The starting design was a nanobody (VHH) set against a fluoroacetyl-CoA-specific thioesterase-like domain-containing protein, which it held mainly at two patches.

Target sequence: MAPGLKGQKQTLVCEHNVAGHVGKFSTPSMIQLMEQASSIGVADQLEEGQVSVGIEVNIRHLAAADIGATIVAHAELVEVDRNRLTFNVVAYDADKKIGEGTHKRAIITPRG

Starting nanobody: EVQLLESGGGEVQPGGSLRLSCAASGFTVSTSIMSWYRQAPGKQREWVSTITDDGVIRYAESVKGRFTISRDNAKNTLYLQMSSLRAEDTAVYYCAKLNSNGGVLSRDEGLYWGQGTLVTVKP

Predicted structure:
């Protein structure tokens, strides 16, 4: 597994992923989308039986997005340290960056 | 208490199909990392397929294109649809749940297992 792997994921802003007090795309939903993009970006490079799990988020939510917007998160693997993976993540509403930061995942091999 | 109950095993001719079910209780399948494993007589238990809590699906090369993992969140049940079965697929099939408290901070990344269901593909 080497730096440079990329993943992306998109979602539609709707009543199920907005913050109830403001009606805009919620920070937890944006972070989830970024995590999904990261997980997707490395899935094909995992060995048999391995999984990746999220262990750190360090994210800034920069702008609001309205119901009806399509949000795209992009992740790029930028560091591999043993079983720890570090991603740069960004999220966009069309051309507008709405969030950015880093995400870390760990590769684990479950043992029974 | 985590419980996993496999069913749907049986005897089948080569080329046939079976659907295995794993009824889960004590946890939510849709928010868990769930897997199927199998163990043939005299062999080590081997990984077959995983579906993650975020929906990423992976298969062992030996079953890719023939087996399909899925879940029914309303029934809290994991499935393995098996098709184009071969003699080498004969094994006890186990449903498994990852016991994880979040990544590398947990030293015990073991699996909870069901009791298994036997699949026999006749020669």
């Amino acid at each position: 597994m080497a730096p440079g792997l990329k993943g992306q994921k998109q979602t539609l802003v709707c009543e199920h992923n907005v913050a109830g007090h403001v009606g805009k795309f919620s920070t937890p939903s944006m972070i989830q989308l970024m995590e999904q993009a990261s997980s997707i970006g490395v899935a094909d490079q995992l060995e048999e039986g391995q999984v990746s799990v999220g262990i750190e988020v360090n994210i800034r939510h920069l702008a609001a997005a309205d119901i009806g917007a399509t949000i795209v998160a992009h992740a790029e693997l930028v560091e591999v340290d043993r079983n720890r993976l570090t991603f740069n993540v960004v999220a966009y509403d069309a051309d507008k960056k709405i969030g950015e930061g880093t995400h870390k995942r760990a590769i684990i091999t479950p043992r029974g | 208490e985590v419980q996993l109950l496999e069913s749907g095993g049986g005897e089948v001719q080569p080329g046939g199909s079976l659907r295995l079910s794993c009824a889960a209780s004590g946890f939510t399948v849709s928010t868990s990392i769930m897997s199927w494993y199998r163990q043939a007589p005299g062999k080590q238990r081997e990984w077959v397929s995983t579906i993650t809590d975020d929906g990423v699906i992976r298969y062992a090369e030996s079953v890719k294109g023939r087996f399909t993992i899925s879940r029914d969140n309303a029934k809290n049940t994991l499935y393995l649809q098996m098709s184009s079965l071969r003699a080498e697929d004969t094994a006890v099939y186990y449903c498994a749940k990852l016991n994880s408290n979040g990544g590398v901070l947990s030293r015990d990344e073991g699996l909870y297992w069901g009791q298994g269901t036997l699949v026999t593909v006749k020669p």

Residues are numbered sequentially along each chain, not by an antibody scheme. All structures and changes in binding were computed rather than measured, and reflect how a structure prediction rated each variant's interface.

At one patch, R58 of CDR2 lay against target L46 and hydrogen-bonded to the backbone of target loop residues L46, E47 and Q50. Beside it, framework W47 rested on target E48 and G49, and framework E61 made a backbone hydrogen bond to target E48. Binder I33 touched target V51, and binder D54 hydrogen-bonded to target S39.

At the other patch, CDR3 met the target's C-terminal segment. Binder L98, E109 and L111 together covered target I108 and P110, and the backbones of binder E109 and L111 paired with that of target R111. Framework W113 sat against target G112. Each design was compared with its parent, the best design up to that point.

The first design combined L98I, G103R and L111F in CDR3. The two leucines had shared target P110, while G103 had only grazed target V53 and I55. Predicted affinity fell sharply, and the binder could not be placed with confidence. Reshaping the leucines may have spoiled their fit, but the new arginine could also have been responsible.

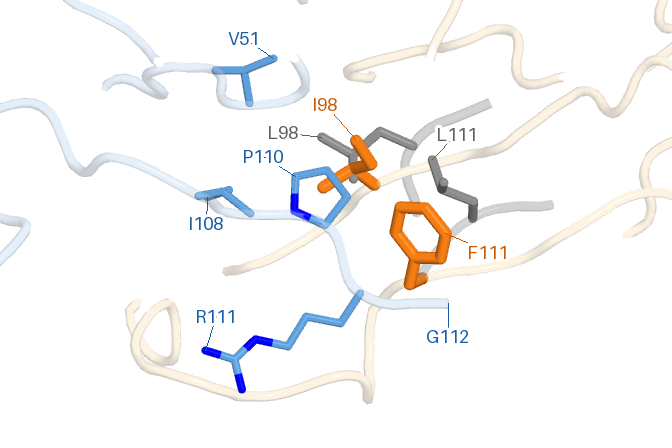
L98I and L111F are shown near target I108, P110 and R111, with old side chains in gray, new ones in orange and target residues in blue. Dashes in these pictures mark polar contacts in a single prediction; only those that persist from model to model count as bonds in the text.

The second design carried N99D, S100T and L111A. Of the original residues, only L111 had steady contacts, with target P110 and R111. This variant underperformed the parent in silico and gave no reliable pose. Trimming the leucine that covered the target proline was a plausible cause, although the other substitutions could have altered the shape of CDR3.

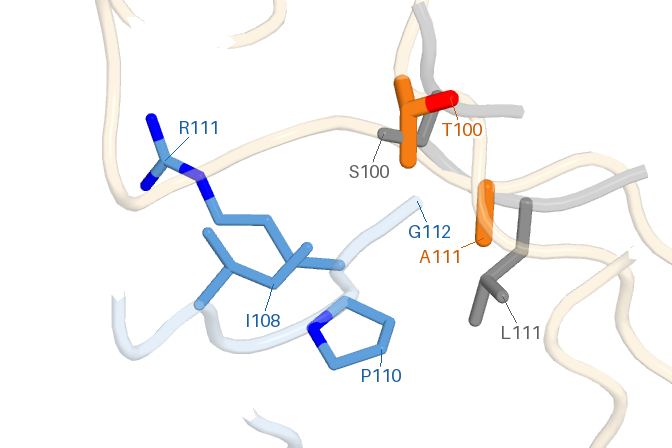
L111A and S100T are shown with target I108, P110, R111 and G112.

R107E reversed the charge of a CDR3 residue that had only brushed target R111. Predicted affinity was essentially unchanged. The glutamate settled against target N83, a new contact that apparently added little, and the parent was kept.

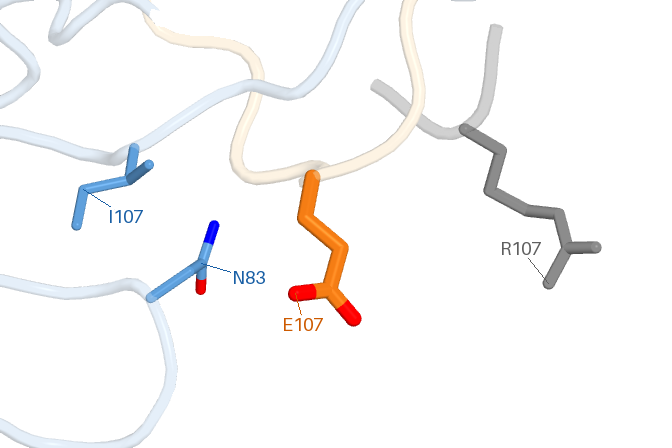
R107E is shown near target N83 and I107, with the old binder laid onto the new pose.

G103E and V104Q put polar side chains in the middle of CDR3, where G103 had skimmed target V53 and I55, and V104 had skimmed target I55, R84 and A106. The design came out level with the parent in the prediction. Binder Q104 leaned on target V53, while binder E103 found no lasting partner, suggesting that this stretch contributed little. Neither substitution was kept.

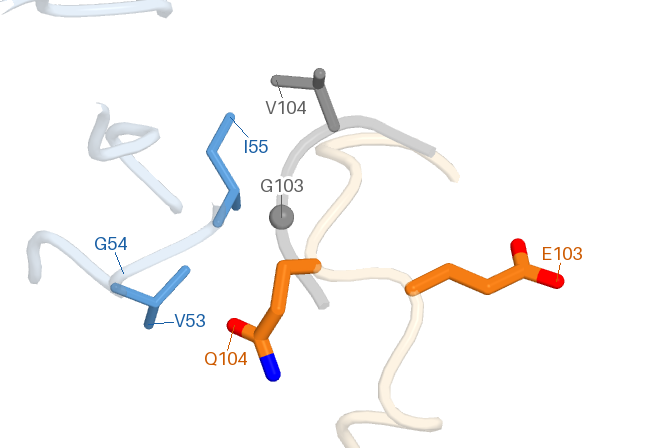
V104Q and G103E are shown by target V53, G54 and I55, with the old binder overlaid on the new pose.

Next came V56I in CDR2 with L111F in CDR3. V56 had made glancing contact with target helix residues S39, I40 and A43, and L111 had held target P110 and R111. Predicted affinity stayed about the same, so the starting design remained the parent. The longer isoleucine pressed against those helix residues, the phenylalanine still covered target P110, and binder V104 reached target I55. However, binder positions 109 and 111 lost their backbone hydrogen bonds to target R111, so gains and losses may have cancelled.

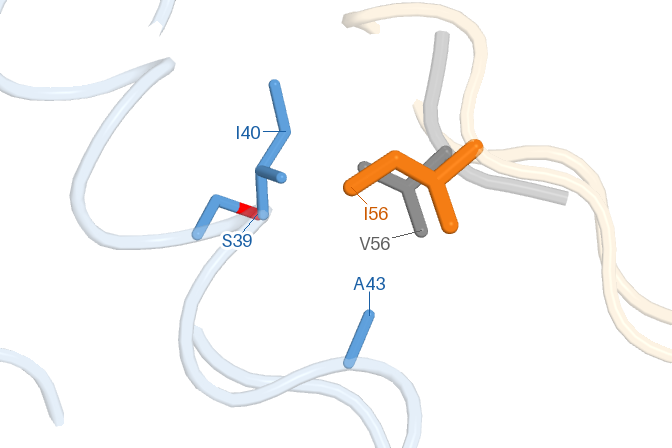
V56I is shown beside target S39, I40 and A43.

G110D placed an acidic side chain on a CDR3 glycine that had scarcely reached target R111. Predicted affinity rose, and this design became the parent. The aspartate lay against target P110 and R111, forming a salt bridge with the arginine and a hydrogen bond to its backbone. Elsewhere, binder D54 gained contact with target Q36, and binder L105 with target I108. Closer engagement of the C-terminal loop probably helped, though the share owed to charge was unclear.

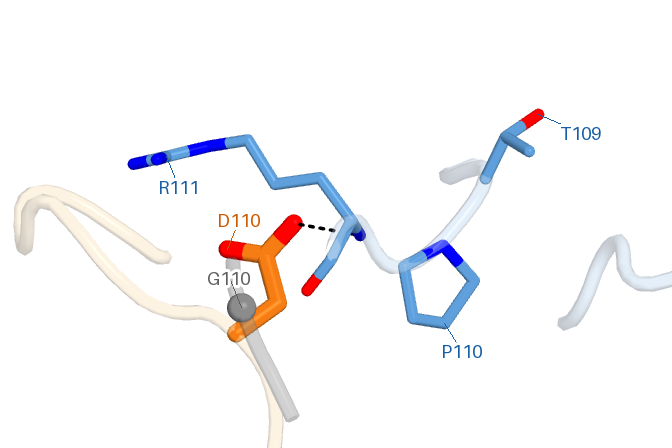
G110D is shown with target T109, P110 and R111.

D54G, R58K and D108T were then made together. In the new parent, D54 touched target Q36 and hydrogen-bonded to target S39, R58 bonded to the backbone of target A43, L46, E47 and Q50, and D108 made a backbone hydrogen bond to target R111. The design came out far behind in the prediction. Lysine kept only the bond to target L46, the glycine's backbone bonded to target K9, and the threonine hardly met target R111. Lysine's single amine cannot span backbone carbonyls as arginine's broad guanidinium does, which likely explained part of the loss.

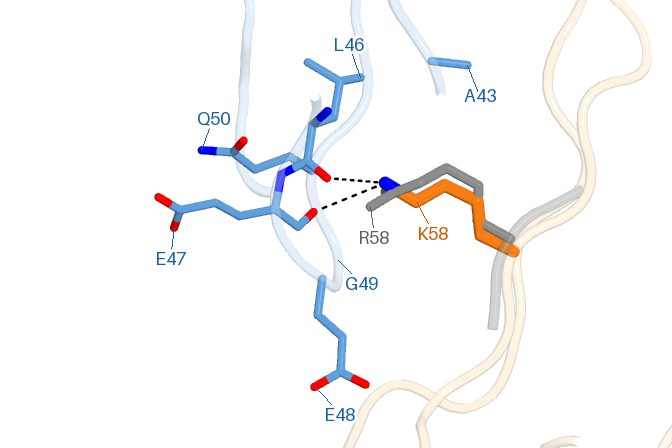
R58K is shown with target A43 and the target loop from L46 to Q50.

R58I, made alone, exchanged the arginine bonded to that target loop for a branched hydrophobic residue. Predicted affinity decreased greatly, and no dependable pose emerged. An isoleucine side chain cannot donate hydrogen bonds, so the result suggested that the arginine's bonds anchored this patch.

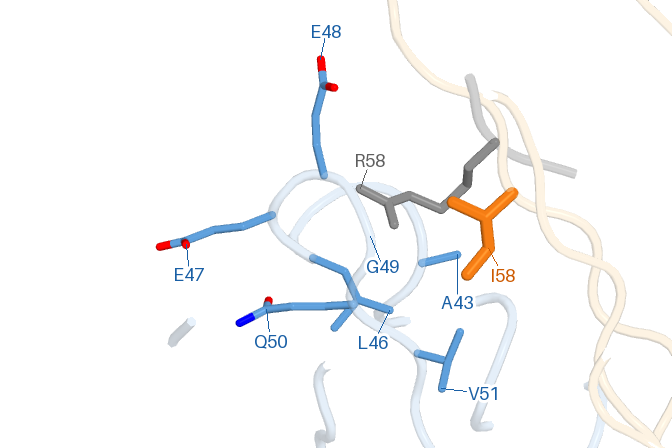
R58I is shown with target A43 and target residues L46 to V51.

Another design paired I33T in CDR1 with R58G. In the parent, I33 lightly touched target V51, S52 and V53, next to the loop held by R58. In silico, the pair underperformed by a wide margin, leaving the binder's position uncertain. Removing the arginine side chain was probably enough to explain this, and the effect of I33T could not be separated.

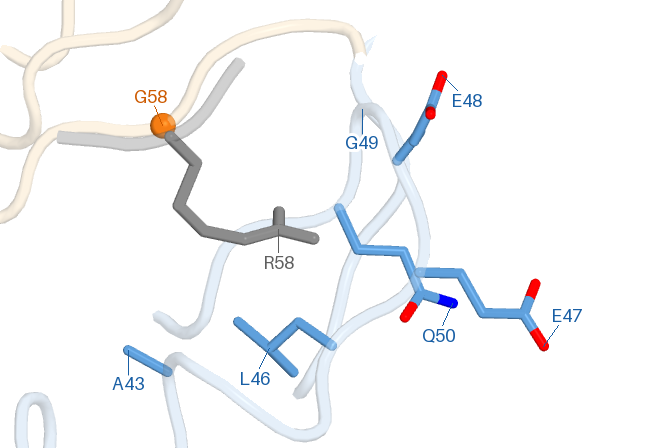
R58G is shown near target A43, L46, E47 and Q50.

R107P, D110G and L111F all changed CDR3. R107 had made a backbone hydrogen bond to target R111, D110 had formed the salt bridge with it, and L111 had rested on target P110. Predicted affinity decreased. The proline only grazed target N83, I108 and T109, the glycine barely reached target R111, and the phenylalanine stayed on target P110. Undoing G110D was the likeliest cause, though proline may also have constrained the loop.

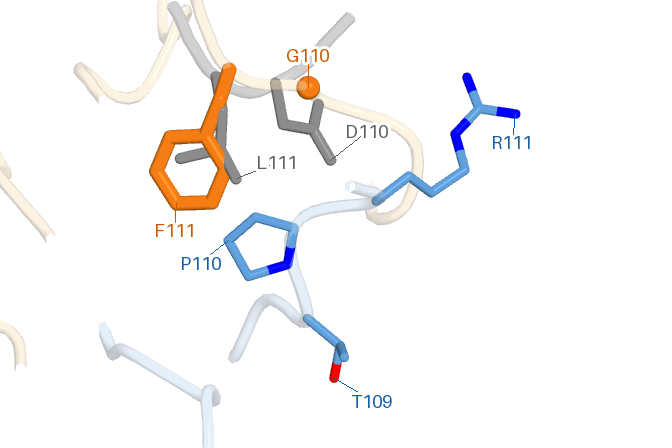
D110G and L111F are shown beside target T109, P110 and R111.

D54E and R58K preserved both CDR2 charges while changing the side chains that met target Q36 and S39 and the target loop around L46. This design came out behind the parent in the prediction. The glutamate formed a salt bridge with target R105 and touched target E35 and Q36, bringing like charges close together. The lysine bonded only to the backbone of target A43. Positive charge alone seemed unable to replace the arginine, although repulsion from target E35 may have contributed.

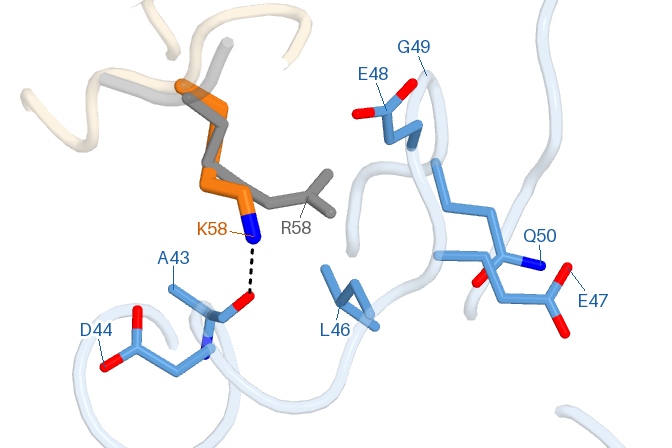
R58K is shown with target A43, D44 and L46 to Q50.

R58F put an aromatic ring where arginine had lain on target L46 and bonded to the surrounding backbone. Predicted affinity fell steeply, with no trustworthy placement of the binder. Phenylalanine is large and flat but its side chain lacks hydrogen-bond donors, so bulk was apparently insufficient here.

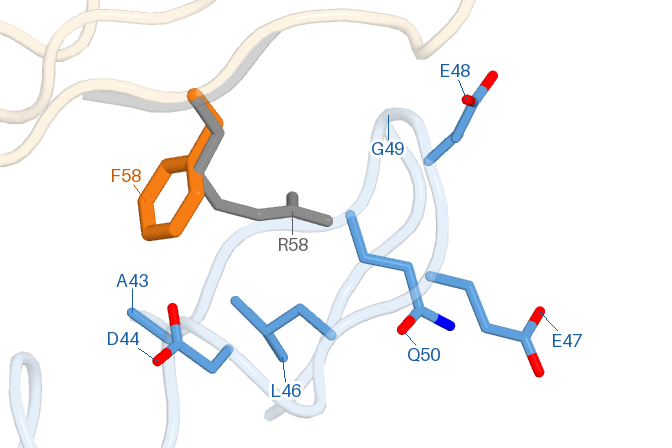
R58F is shown near target A43, D44 and L46 to Q50, with the variant laid onto the parent's pose.

R58T was combined with L105V and R107N. Besides the loop contacts of R58, these positions had supplied packing from L105 to target I108 and a backbone hydrogen bond from R107 to target R111. The combination underperformed in silico. Threonine made no stable contact, valine shifted to target R84, and the asparagine's backbone paired with that of target T109. Binder D54 traded its hydrogen bond to target S39 for packing and neared target E35, while binder L111 gained contact with target R111. Losing R58 probably drove the decline, perhaps cushioned by the new CDR3 contacts.

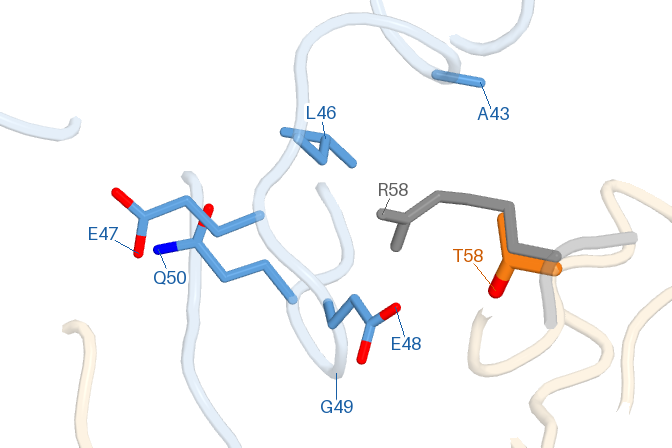
R58T is shown beside target A43, L46, E47 and Q50.

E109N and D110S replaced adjacent CDR3 acids with neutral polar residues. In the parent, E109 only brushed target R111, whereas D110 held it by a salt bridge, a hydrogen bond and packing. Predicted affinity increased, and both substitutions passed into the new parent. Binder N109 lay against target I108 and paired backbones with target R111, which binder L111 now leaned on too. The serine scarcely touched the target, and the contacts of binder D54 with target Q36 and binder L105 with target I108 disappeared. The salt bridge was thus dispensable in this setting, possibly because closer backbone pairing outweighed it, but neither substitution was tested alone.

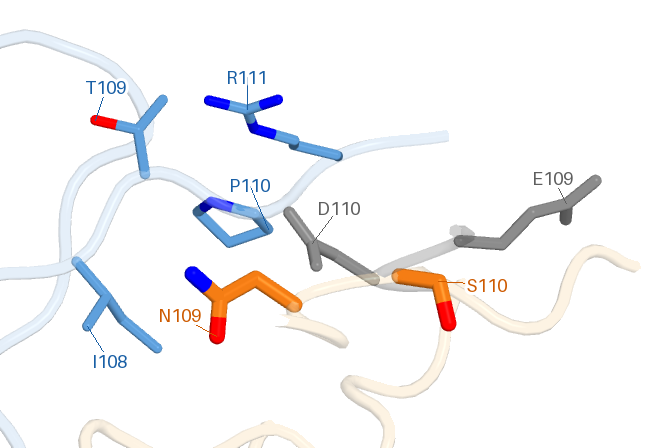
E109N and D110S are shown along target I108 to R111, with the old binder superposed on the new pose.

T50L, D54R and N109Y followed. T50 in CDR2 had grazed target V51, D54 had a hydrogen bond to target S39 and a salt bridge with target R105, and N109 had held target I108 and R111. Predicted affinity fell. Leucine packed against target V51, tyrosine kept the asparagine's contacts, and arginine made a salt bridge with target E35 and a backbone hydrogen bond to target Q36. These reasonable-looking contacts did not clearly explain the decline, though losing the aspartate's partners may have mattered.

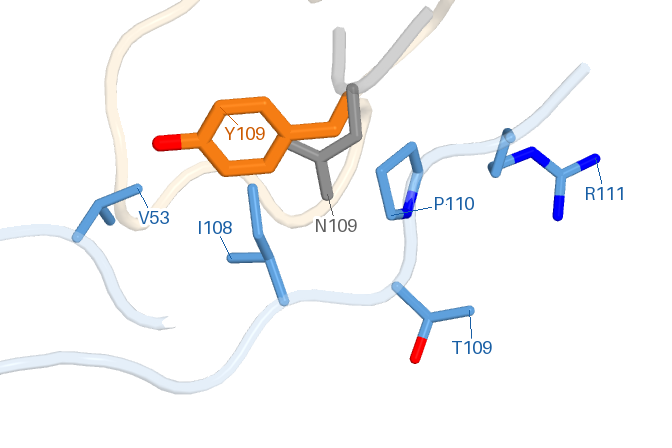
N109Y is shown with target V53 and I108 to R111.

G55A in CDR2 was joined by S106D and R107L in CDR3. None of the old residues had a steady target contact in the parent. The design came out ahead in the prediction, and all three substitutions were kept. Binder L107 packed against target I108, while the alanine and the new aspartate found no regular partner. Binder D54 now rested on target Q36 and S39, losing its hydrogen bond to the serine and approaching the like charge of target E35. Extra hydrophobic cover for target I108 was the simplest explanation, but effects of the other substitutions on loop shape could not be excluded.

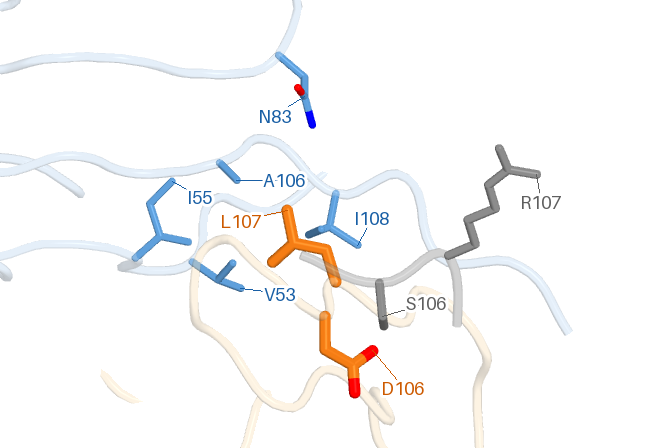
R107L and S106D are shown near target V53, I55, N83, A106 and I108, with the old binder laid onto the new pose.

R58I, L98Y and S110G altered both patches. R58 had gripped the target backbone around L46, L98 had covered target I108 and P110, and S110 had lightly touched target R111. Predicted affinity decreased sharply, and the complex could not be modelled with confidence. R58I had caused a similar loss alone, so little could be inferred about the other two substitutions.

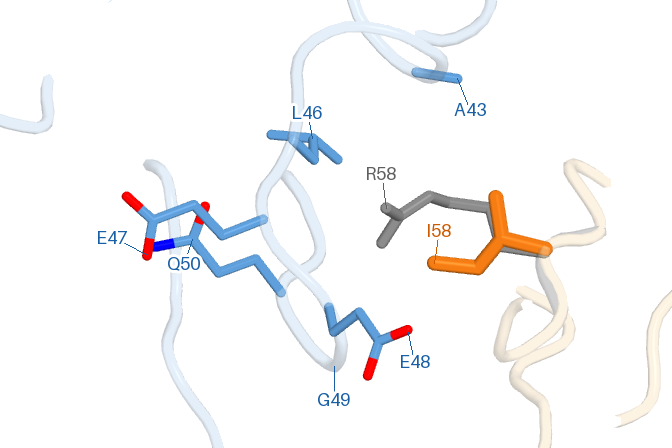
R58I is shown by target A43 and L46 to Q50, with the variant overlaid on the parent's pose.

The best design overall carried G55A, S106D, R107L, E109N and G110S relative to the start. It far outperformed the starting nanobody in silico, and its interface was predicted with confidence.

Best design: EVQLLESGGGEVQPGGSLRLSCAASGFTVSTSIMSWYRQAPGKQREWVSTITDDAVIRYAESVKGRFTISRDNAKNTLYLQMSSLRAEDTAVYYCAKLNSNGGVLDLDNSLYWGQGTLVTVKP

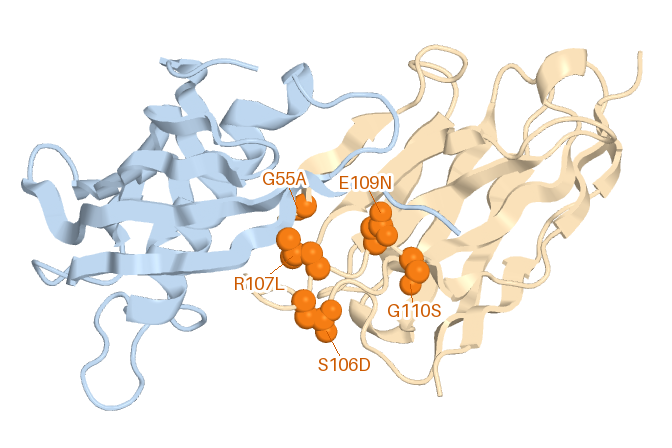
The whole final complex is shown with the target in pale blue, the binder in pale orange and the side chains that differ from the start as orange spheres.

Above all, the predictions favored arginine at binder position 58, donating hydrogen bonds to the backbone of target A43, L46, E47 and Q50, with binder W47 and E61 alongside. Every design that replaced it lost predicted affinity, including those with lysine. Nearby, binder I33 covered target V51 and binder V56 met the target helix. Aspartate remained at binder position 54, pairing with target R105 despite the nearness of target E35, although its alternatives were tested only alongside other substitutions.

At the target's C-terminal segment, the predictions favored leucines at binder positions 98, 107 and 111 over target I108 and P110, plus backbone pairing from binder positions 109 and 111 to target R111. Neutral asparagine and serine at binder positions 109 and 110 were preferred to two acids, while polar substitutions at 103 and 104 brought no gain. The predictions argued most strongly against replacing binder R58, and more tentatively against shrinking binder L111 or returning binder position 110 to glycine.